An arginine stands out from a strand of the target, a T9SS type A sorting domain-containing protein from Empedobacter, offering a positive charge beside a tyrosine and a stretch of nonpolar surface.

The target sequence is: MCTFLITLPDSDLGVSEISKVDFEVYPNPTTDIINIKTKGKLSSSTLYNLNGEVVLKSTDSKINVKNLFKGIYVLRTLIDGKESTKKIIKN

The starting design, a three-helix minibinder of 65 residues, is: MSKLKYTLEEISKVIDEGPEEFERFIDAIIKLDGNGASSEEARAEAAKAAQAFREFIEERLEKKS

Modelled complex:
């Protein structure tokens, strides 16, 4: 639980404040790639900008964000049928 | 590329200070995605939530200036 504190630069609850499904995203901040680490089966991921627009959808645990503008995005994942979200900083 | 008025780190820190405001924004955009773009009510709700969240962020950041 506490083992992933080093990998999460933002302060989330609990063991890095992950409250719904146990998953990690890295690097964050990122420039090119988002990696999703989870014990469950990742069925989909969706990336939204702060205007609420979908900017990327993927079923891959590696998501290429090289072409996105710098900004803050929300990553929504469906893992084992459960939805979770994470803030992503794109440099 | 356009230049941001604030750094991403500043914006990220403000977002972390308002977890309830962030969750409200997230809930609205997930509802829009789940109901589809054809739902006028979902689009209006998501637009309101995005604007409220941006205003929350800008309000906190302006205290620095």

Every structure and binding outcome here is computed, and none has been measured.

At the start, binder helix 1 lies against target I72, K87 and I89. Helix 2 runs across target L50, G52 and V74 toward Y48, K57 and that arginine, R76, while helix 3 touches target N51. Each candidate mutates the current lead, meaning the best design so far, and is judged against it.

If we introduce F22Y, F25P, I26V and I30K into helix 2, should we expect the binder to improve?

No, expect a steep decline. In the starting design, F22 and I26 rest on target V74, F25 on target L50 and G52, and I30 on target R76, but the candidate cannot be placed reliably on the target. Proline may disrupt the helix and lysine may repel R76, though neither effect is isolated.

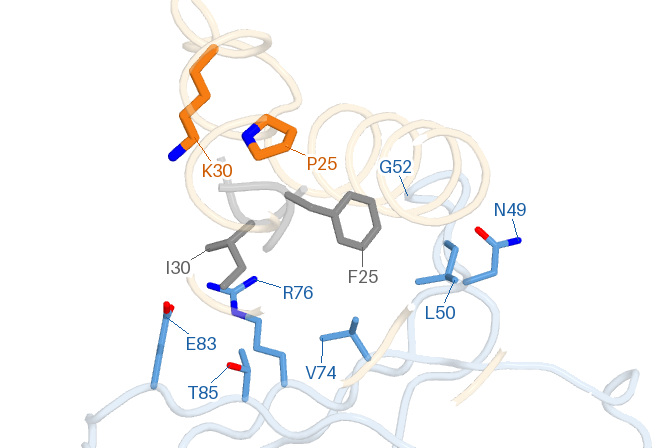
Binder I30K and F25P are laid onto the earlier pose, with old side chains in gray, new ones in orange, and target residues including L50, G52 and R76 in blue. Throughout, dashed lines are the polar contacts of just the one model drawn; the text counts only contacts that most of the models share.

Can you say whether G34D, in helix 2, raises predicted binding?

It does. The glycine has no lasting contact with the target, whereas the aspartate forms a salt bridge with target R76. Binder D33 already pairs with that arginine, whose broad charged group can engage more than one carboxylate. This candidate becomes the current lead.

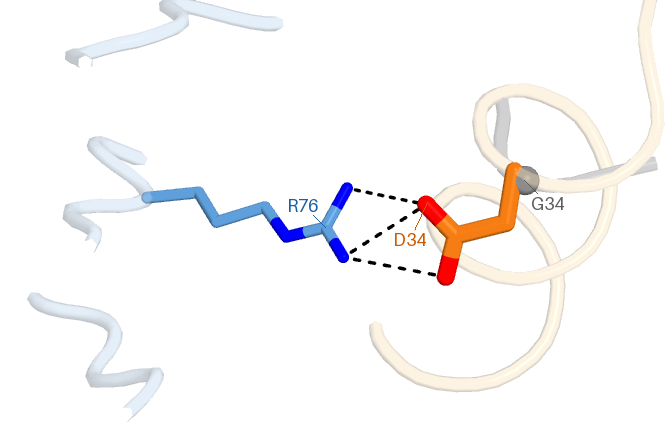
Binder G34D is shown beside target R76.

Might the variant with I15L, F22R and D34E be expected to bind the target more poorly?

Yes, much poorer binding is expected. In the lead, I15 lies against target I72 and K87, F22 against target V74 and K87, and D34 pairs with target R76. No dependable binding arrangement emerges for the candidate. F22R is a plausible culprit, since it puts a positive charge on a nonpolar patch next to a lysine.

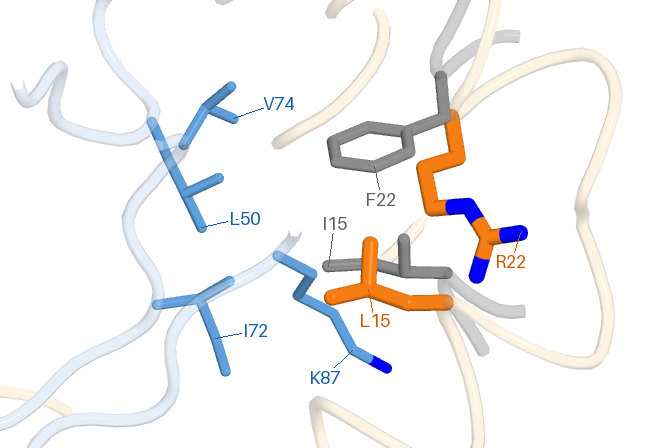
Binder I15L and F22R appear with target L50, I72, V74 and K87.

Suppose L4F is present in the loop before helix 1. Would this make a poorer binder?

No, it is predicted to be about as good as before. The leucine only grazes target K70, and the phenylalanine finds no steady partner, so extra bulk seems to offer little here. The lead keeps L4.

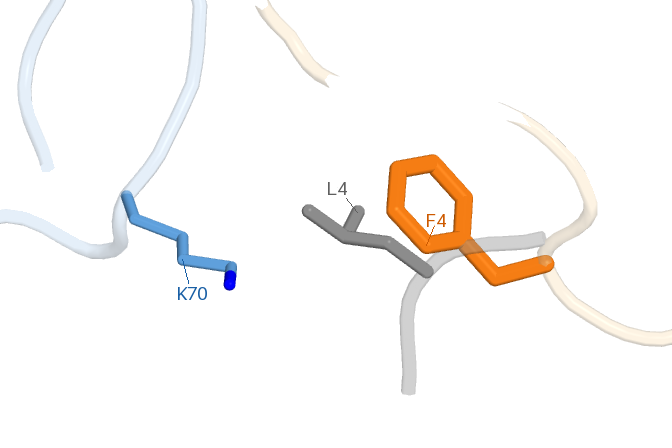
Binder L4F is shown with target K70.

If we introduce I29Q into helix 2, should we expect an improvement?

No, expect a large decline. Binder I29 sits against target Y48 and G52, while the glutamine touches only G52. A polar amide probably suits this spot badly, giving up contact with the tyrosine ring without gaining a hydrogen bond to the target.

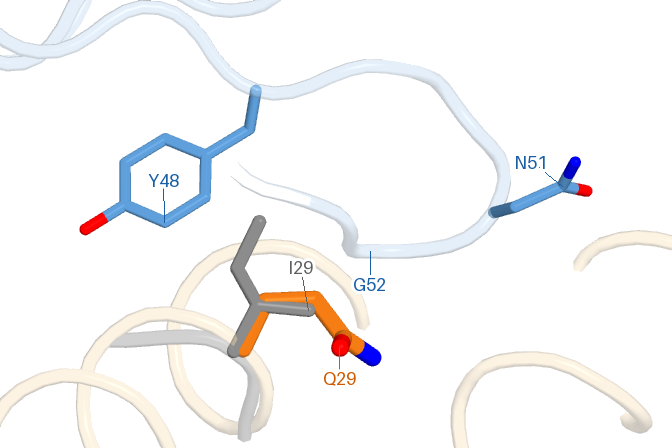
Binder I29Q appears with target Y48, N51 and G52.

Do L8N, I11V, I29Y and I30Q together raise predicted binding?

They don't; they lower it sharply. The lead uses L8 against target K70, G71 and I89, I11 against target I72, I29 against target Y48 and G52, and I30 against target R76. The candidate's placement is too uncertain to give new contacts. Lost nonpolar surface and crowding at binder position 29 could both contribute.

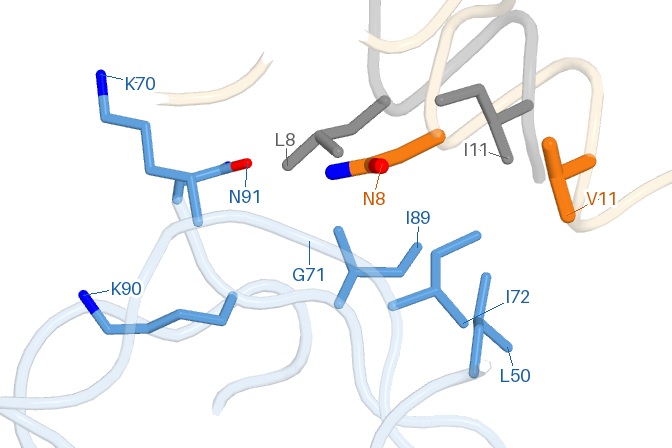
Binder L8N and I11V are shown near target K70, G71, I72 and I89.

Might a candidate carrying L8P, D34E, A50M and Q51D be expected to bind more poorly?

No; binding should be similar. Binder P8 stays on target K70 and G71 but loses I89. Binder E34 keeps the salt bridge to target R76 while approaching the like charge of target E83. In helix 3, M50 reaches target G52 as well as N51, and binder position 51 remains out of steady contact. Small gains and losses may cancel, and none of these mutations is carried forward.

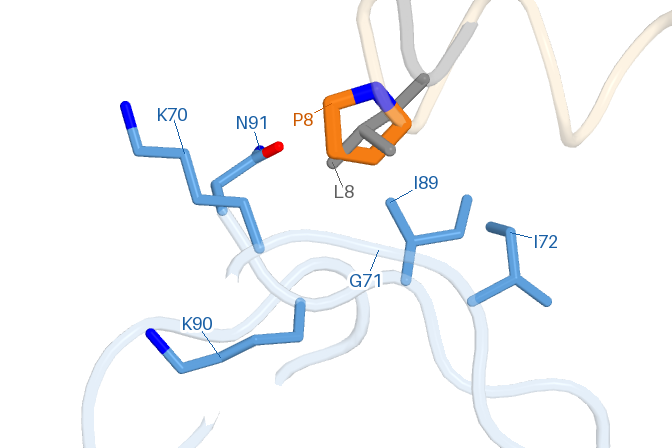
Binder L8P appears with target K70, G71, I89 and their neighbors.

Suppose M1S, I26V and I29A are present. Would the design become a poorer binder?

No, it is predicted to be a far better one. Binder position 1 has no steady contact either way. Although smaller, V26 still meets target V74 and T85, and A29 still meets target Y48 and G52. Binder I30 gains contact with target Y48 and binder D33 with target V54, while binder F22 loses target K87. The shorter side chains may let helix 2 settle closer, though their separate contributions are unknown. All three mutations enter the current lead.

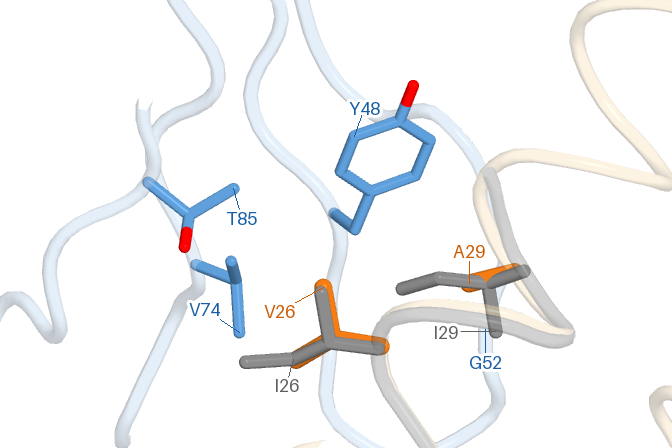
Binder I29A and I26V are shown with target Y48, G52, V74 and T85.

If we introduce L8I, I11W, D33F and D34P, should we expect the binder to improve?

No, expect a severe decline. Binder I8 trades target I89 for I72, and W11 leaves I72 for target L50. Binder F33 merely brushes target Y48, giving up the aspartate's hydrogen bond to it and the salt bridges to target K57 and R76. Binder P34 touches R76 and makes a backbone hydrogen bond to Y48, but cannot pair charges. Helix 2 appears to shift, as binder A29 loses target Y48 and G52.

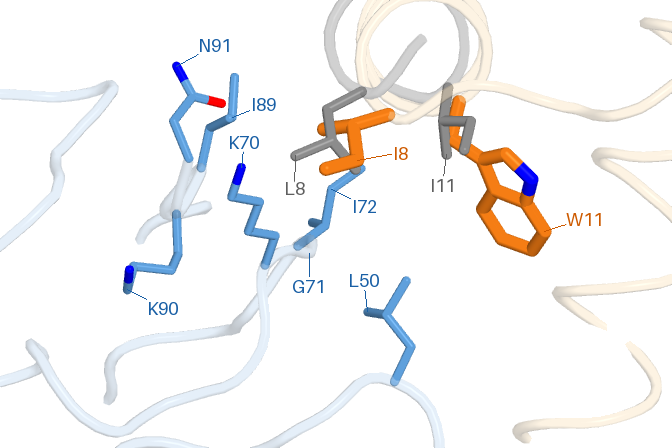
Binder L8I and I11W appear near target L50, K70, G71, I72 and I89.

Can you say whether L8P, F22W, F53L and R54H raise predicted binding?

They do. Where binder F22 touches only target V74, the larger tryptophan spans target L50, I72, V74 and K87, although binder I15 loses K87. Binder P8 exchanges target I89 for K90, and binder E9 gains target P29. In helix 3, position 53 still only skims target L50, while H54 hydrogen bonds to the L50 backbone in place of the arginine's bond to target N51. The broad indole ring is an attractive explanation, but it is not tested alone. All four mutations join the current lead.

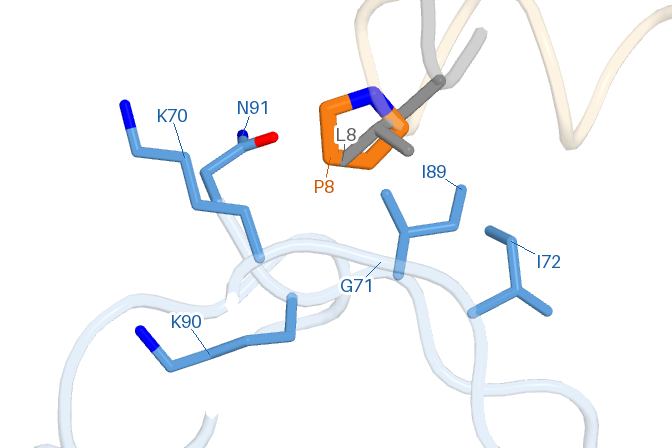
Binder L8P is shown near target K70, G71, I89 and K90.

Might the variant with W22F, E40P and L53F be expected to bind more poorly?

Yes, poorer binding is expected. Binder F22 holds target V74 and K87 but gives up L50 and I72. Binder F53 sits more fully on L50, and position 40 has no steady contact before or after. Helix 1 regains the I15 contact with target K87 but loses target K90 and P29. The result supports a preference for tryptophan at position 22, though the proline in helix 3 could also carry a cost.

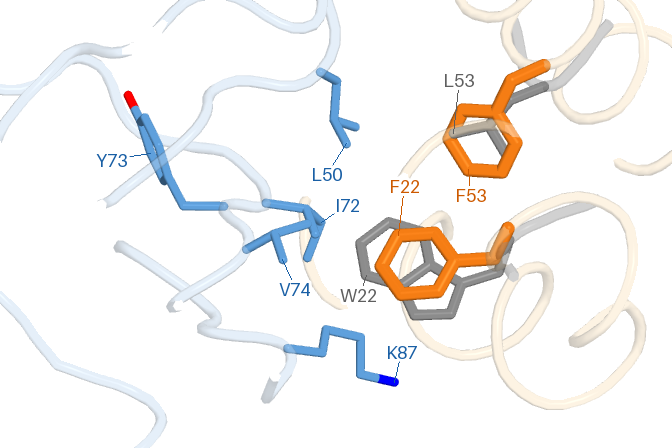
Binder W22F and L53F appear near target L50, I72, V74 and K87.

Suppose D16R, I30S, D33A and D34N are present. Would this make a poorer binder?

Yes, a much poorer one is predicted. At binder position 16, a salt bridge with target K87 becomes a meeting of like charges. Binder A33 retains only a nonpolar contact with target Y48, and N34 offers target R76 a hydrogen bond instead of a salt bridge. Binder S30 bonds to target E83 but abandons Y48 and R76. Neutral hydrogen bonds apparently cannot make up for the lost charge pairing and packing.

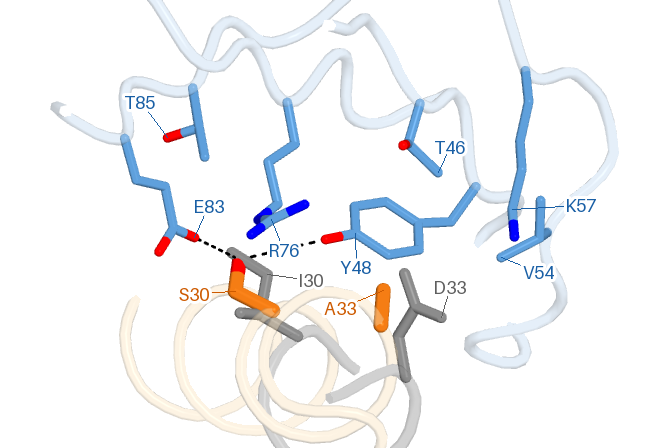
Binder D33A and I30S are shown near target Y48, K57, R76 and E83.

If we introduce D34E alone, should we expect an improvement?

No, expect no meaningful change. Either acid forms the salt bridge with target R76, which suggests that charge matters more than length at this position. The current lead keeps D34.

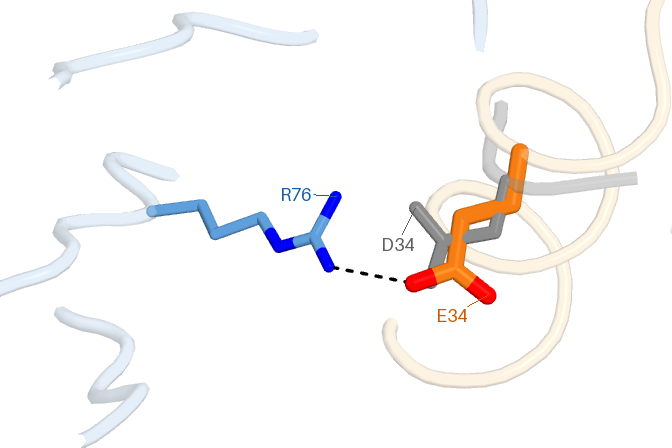
Binder D34E appears beside target R76.

Does I15W, in helix 1, raise predicted binding?

It doesn't; it lowers it greatly. The isoleucine touches target I72, and the tryptophan reaches K87 and I89 as well. However, binder S12 loses a hydrogen bond to target K87, binder P8 loses target K90, and binder E9 loses target P29. The large ring probably displaces helix 1, gaining contacts at its neighbors' expense.

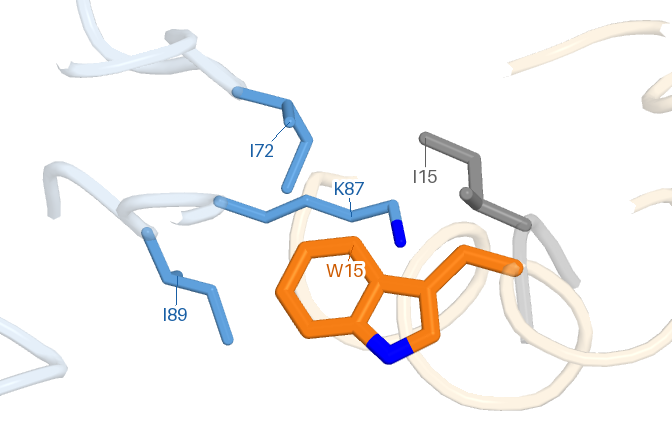
Binder I15W is shown with target I72, K87 and I89.

Might a candidate with E9L, I30E and D33E be expected to bind more poorly?

Yes, weaker binding is expected. Binder L9 keeps target I89 but loses P29. Binder E30 gains a salt bridge to target R76, yet leaves Y48 and comes near the negative charge of target E83. Binder E33 preserves the aspartate's contacts and adds target T46. Repulsion and lost packing may outweigh these gains, but the contacts do not settle which mutation is responsible.

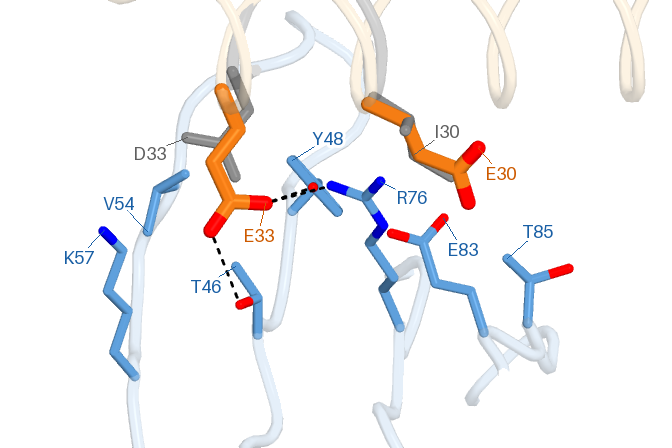
Binder D33E and I30E appear near target T46, Y48, K57, R76 and E83.

Suppose F25Y, D33N, D34E and I57Y are present. Would the design become a poorer binder?

Yes, a far poorer one is predicted, with no trustworthy placement on the target. In the lead, F25 covers target L50, N51, G52 and V74, D33 pairs with target K57 and R76, and I57 just grazes target L50. Since D34E alone keeps its bridge to R76 and changes little, suspicion falls on the others: a buried hydroxyl at binder position 25, lost charge at 33, or added bulk at 57.

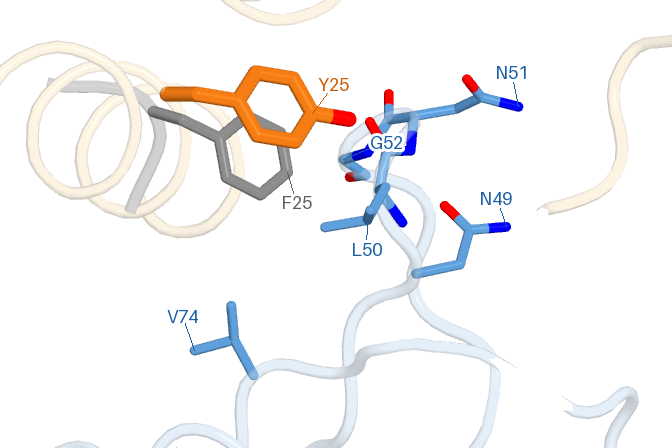
Binder F25Y is laid onto the earlier pose near target L50, N51, G52 and V74.

The best design overall is the candidate that adds L8P, F22W, F53L and R54H to the earlier G34D, M1S, I26V and I29A. It is predicted to bind far better than the start, and its interface is modelled with confidence.

Its sequence is: SSKLKYTPEEISKVIDEGPEEWERFVDAAIKLDDNGASSEEARAEAAKAAQALHEFIEERLEKKS

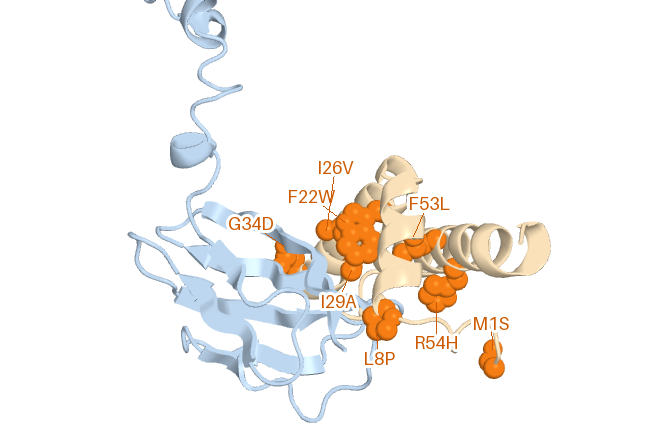
The whole final complex shows the target in pale blue and the binder in pale orange, with side chains that differ from the start as orange spheres.

Against this target, the predictions favor a helix 2 with nonpolar side chains sized to the surface. Binder W22 and F25 spread aromatic rings over the patch around target L50 and V74, the smaller V26 and A29 appear to allow a close fit, and I30 lies against target Y48 and R76. Further along, they favor acids: binder D33 for target Y48, K57 and R76, and either aspartate or glutamate at binder position 34 for R76.

On helix 1, the favored design keeps I11 and I15 against target I72, with S12 hydrogen bonding and D16 pairing with target K87. The clearest things to avoid are tryptophan at binder position 15 and glutamine at 29. Combined mutations also argue, less directly, against proline in helix 2, positive charges facing target K87 or R76, and removal of the acids that meet them.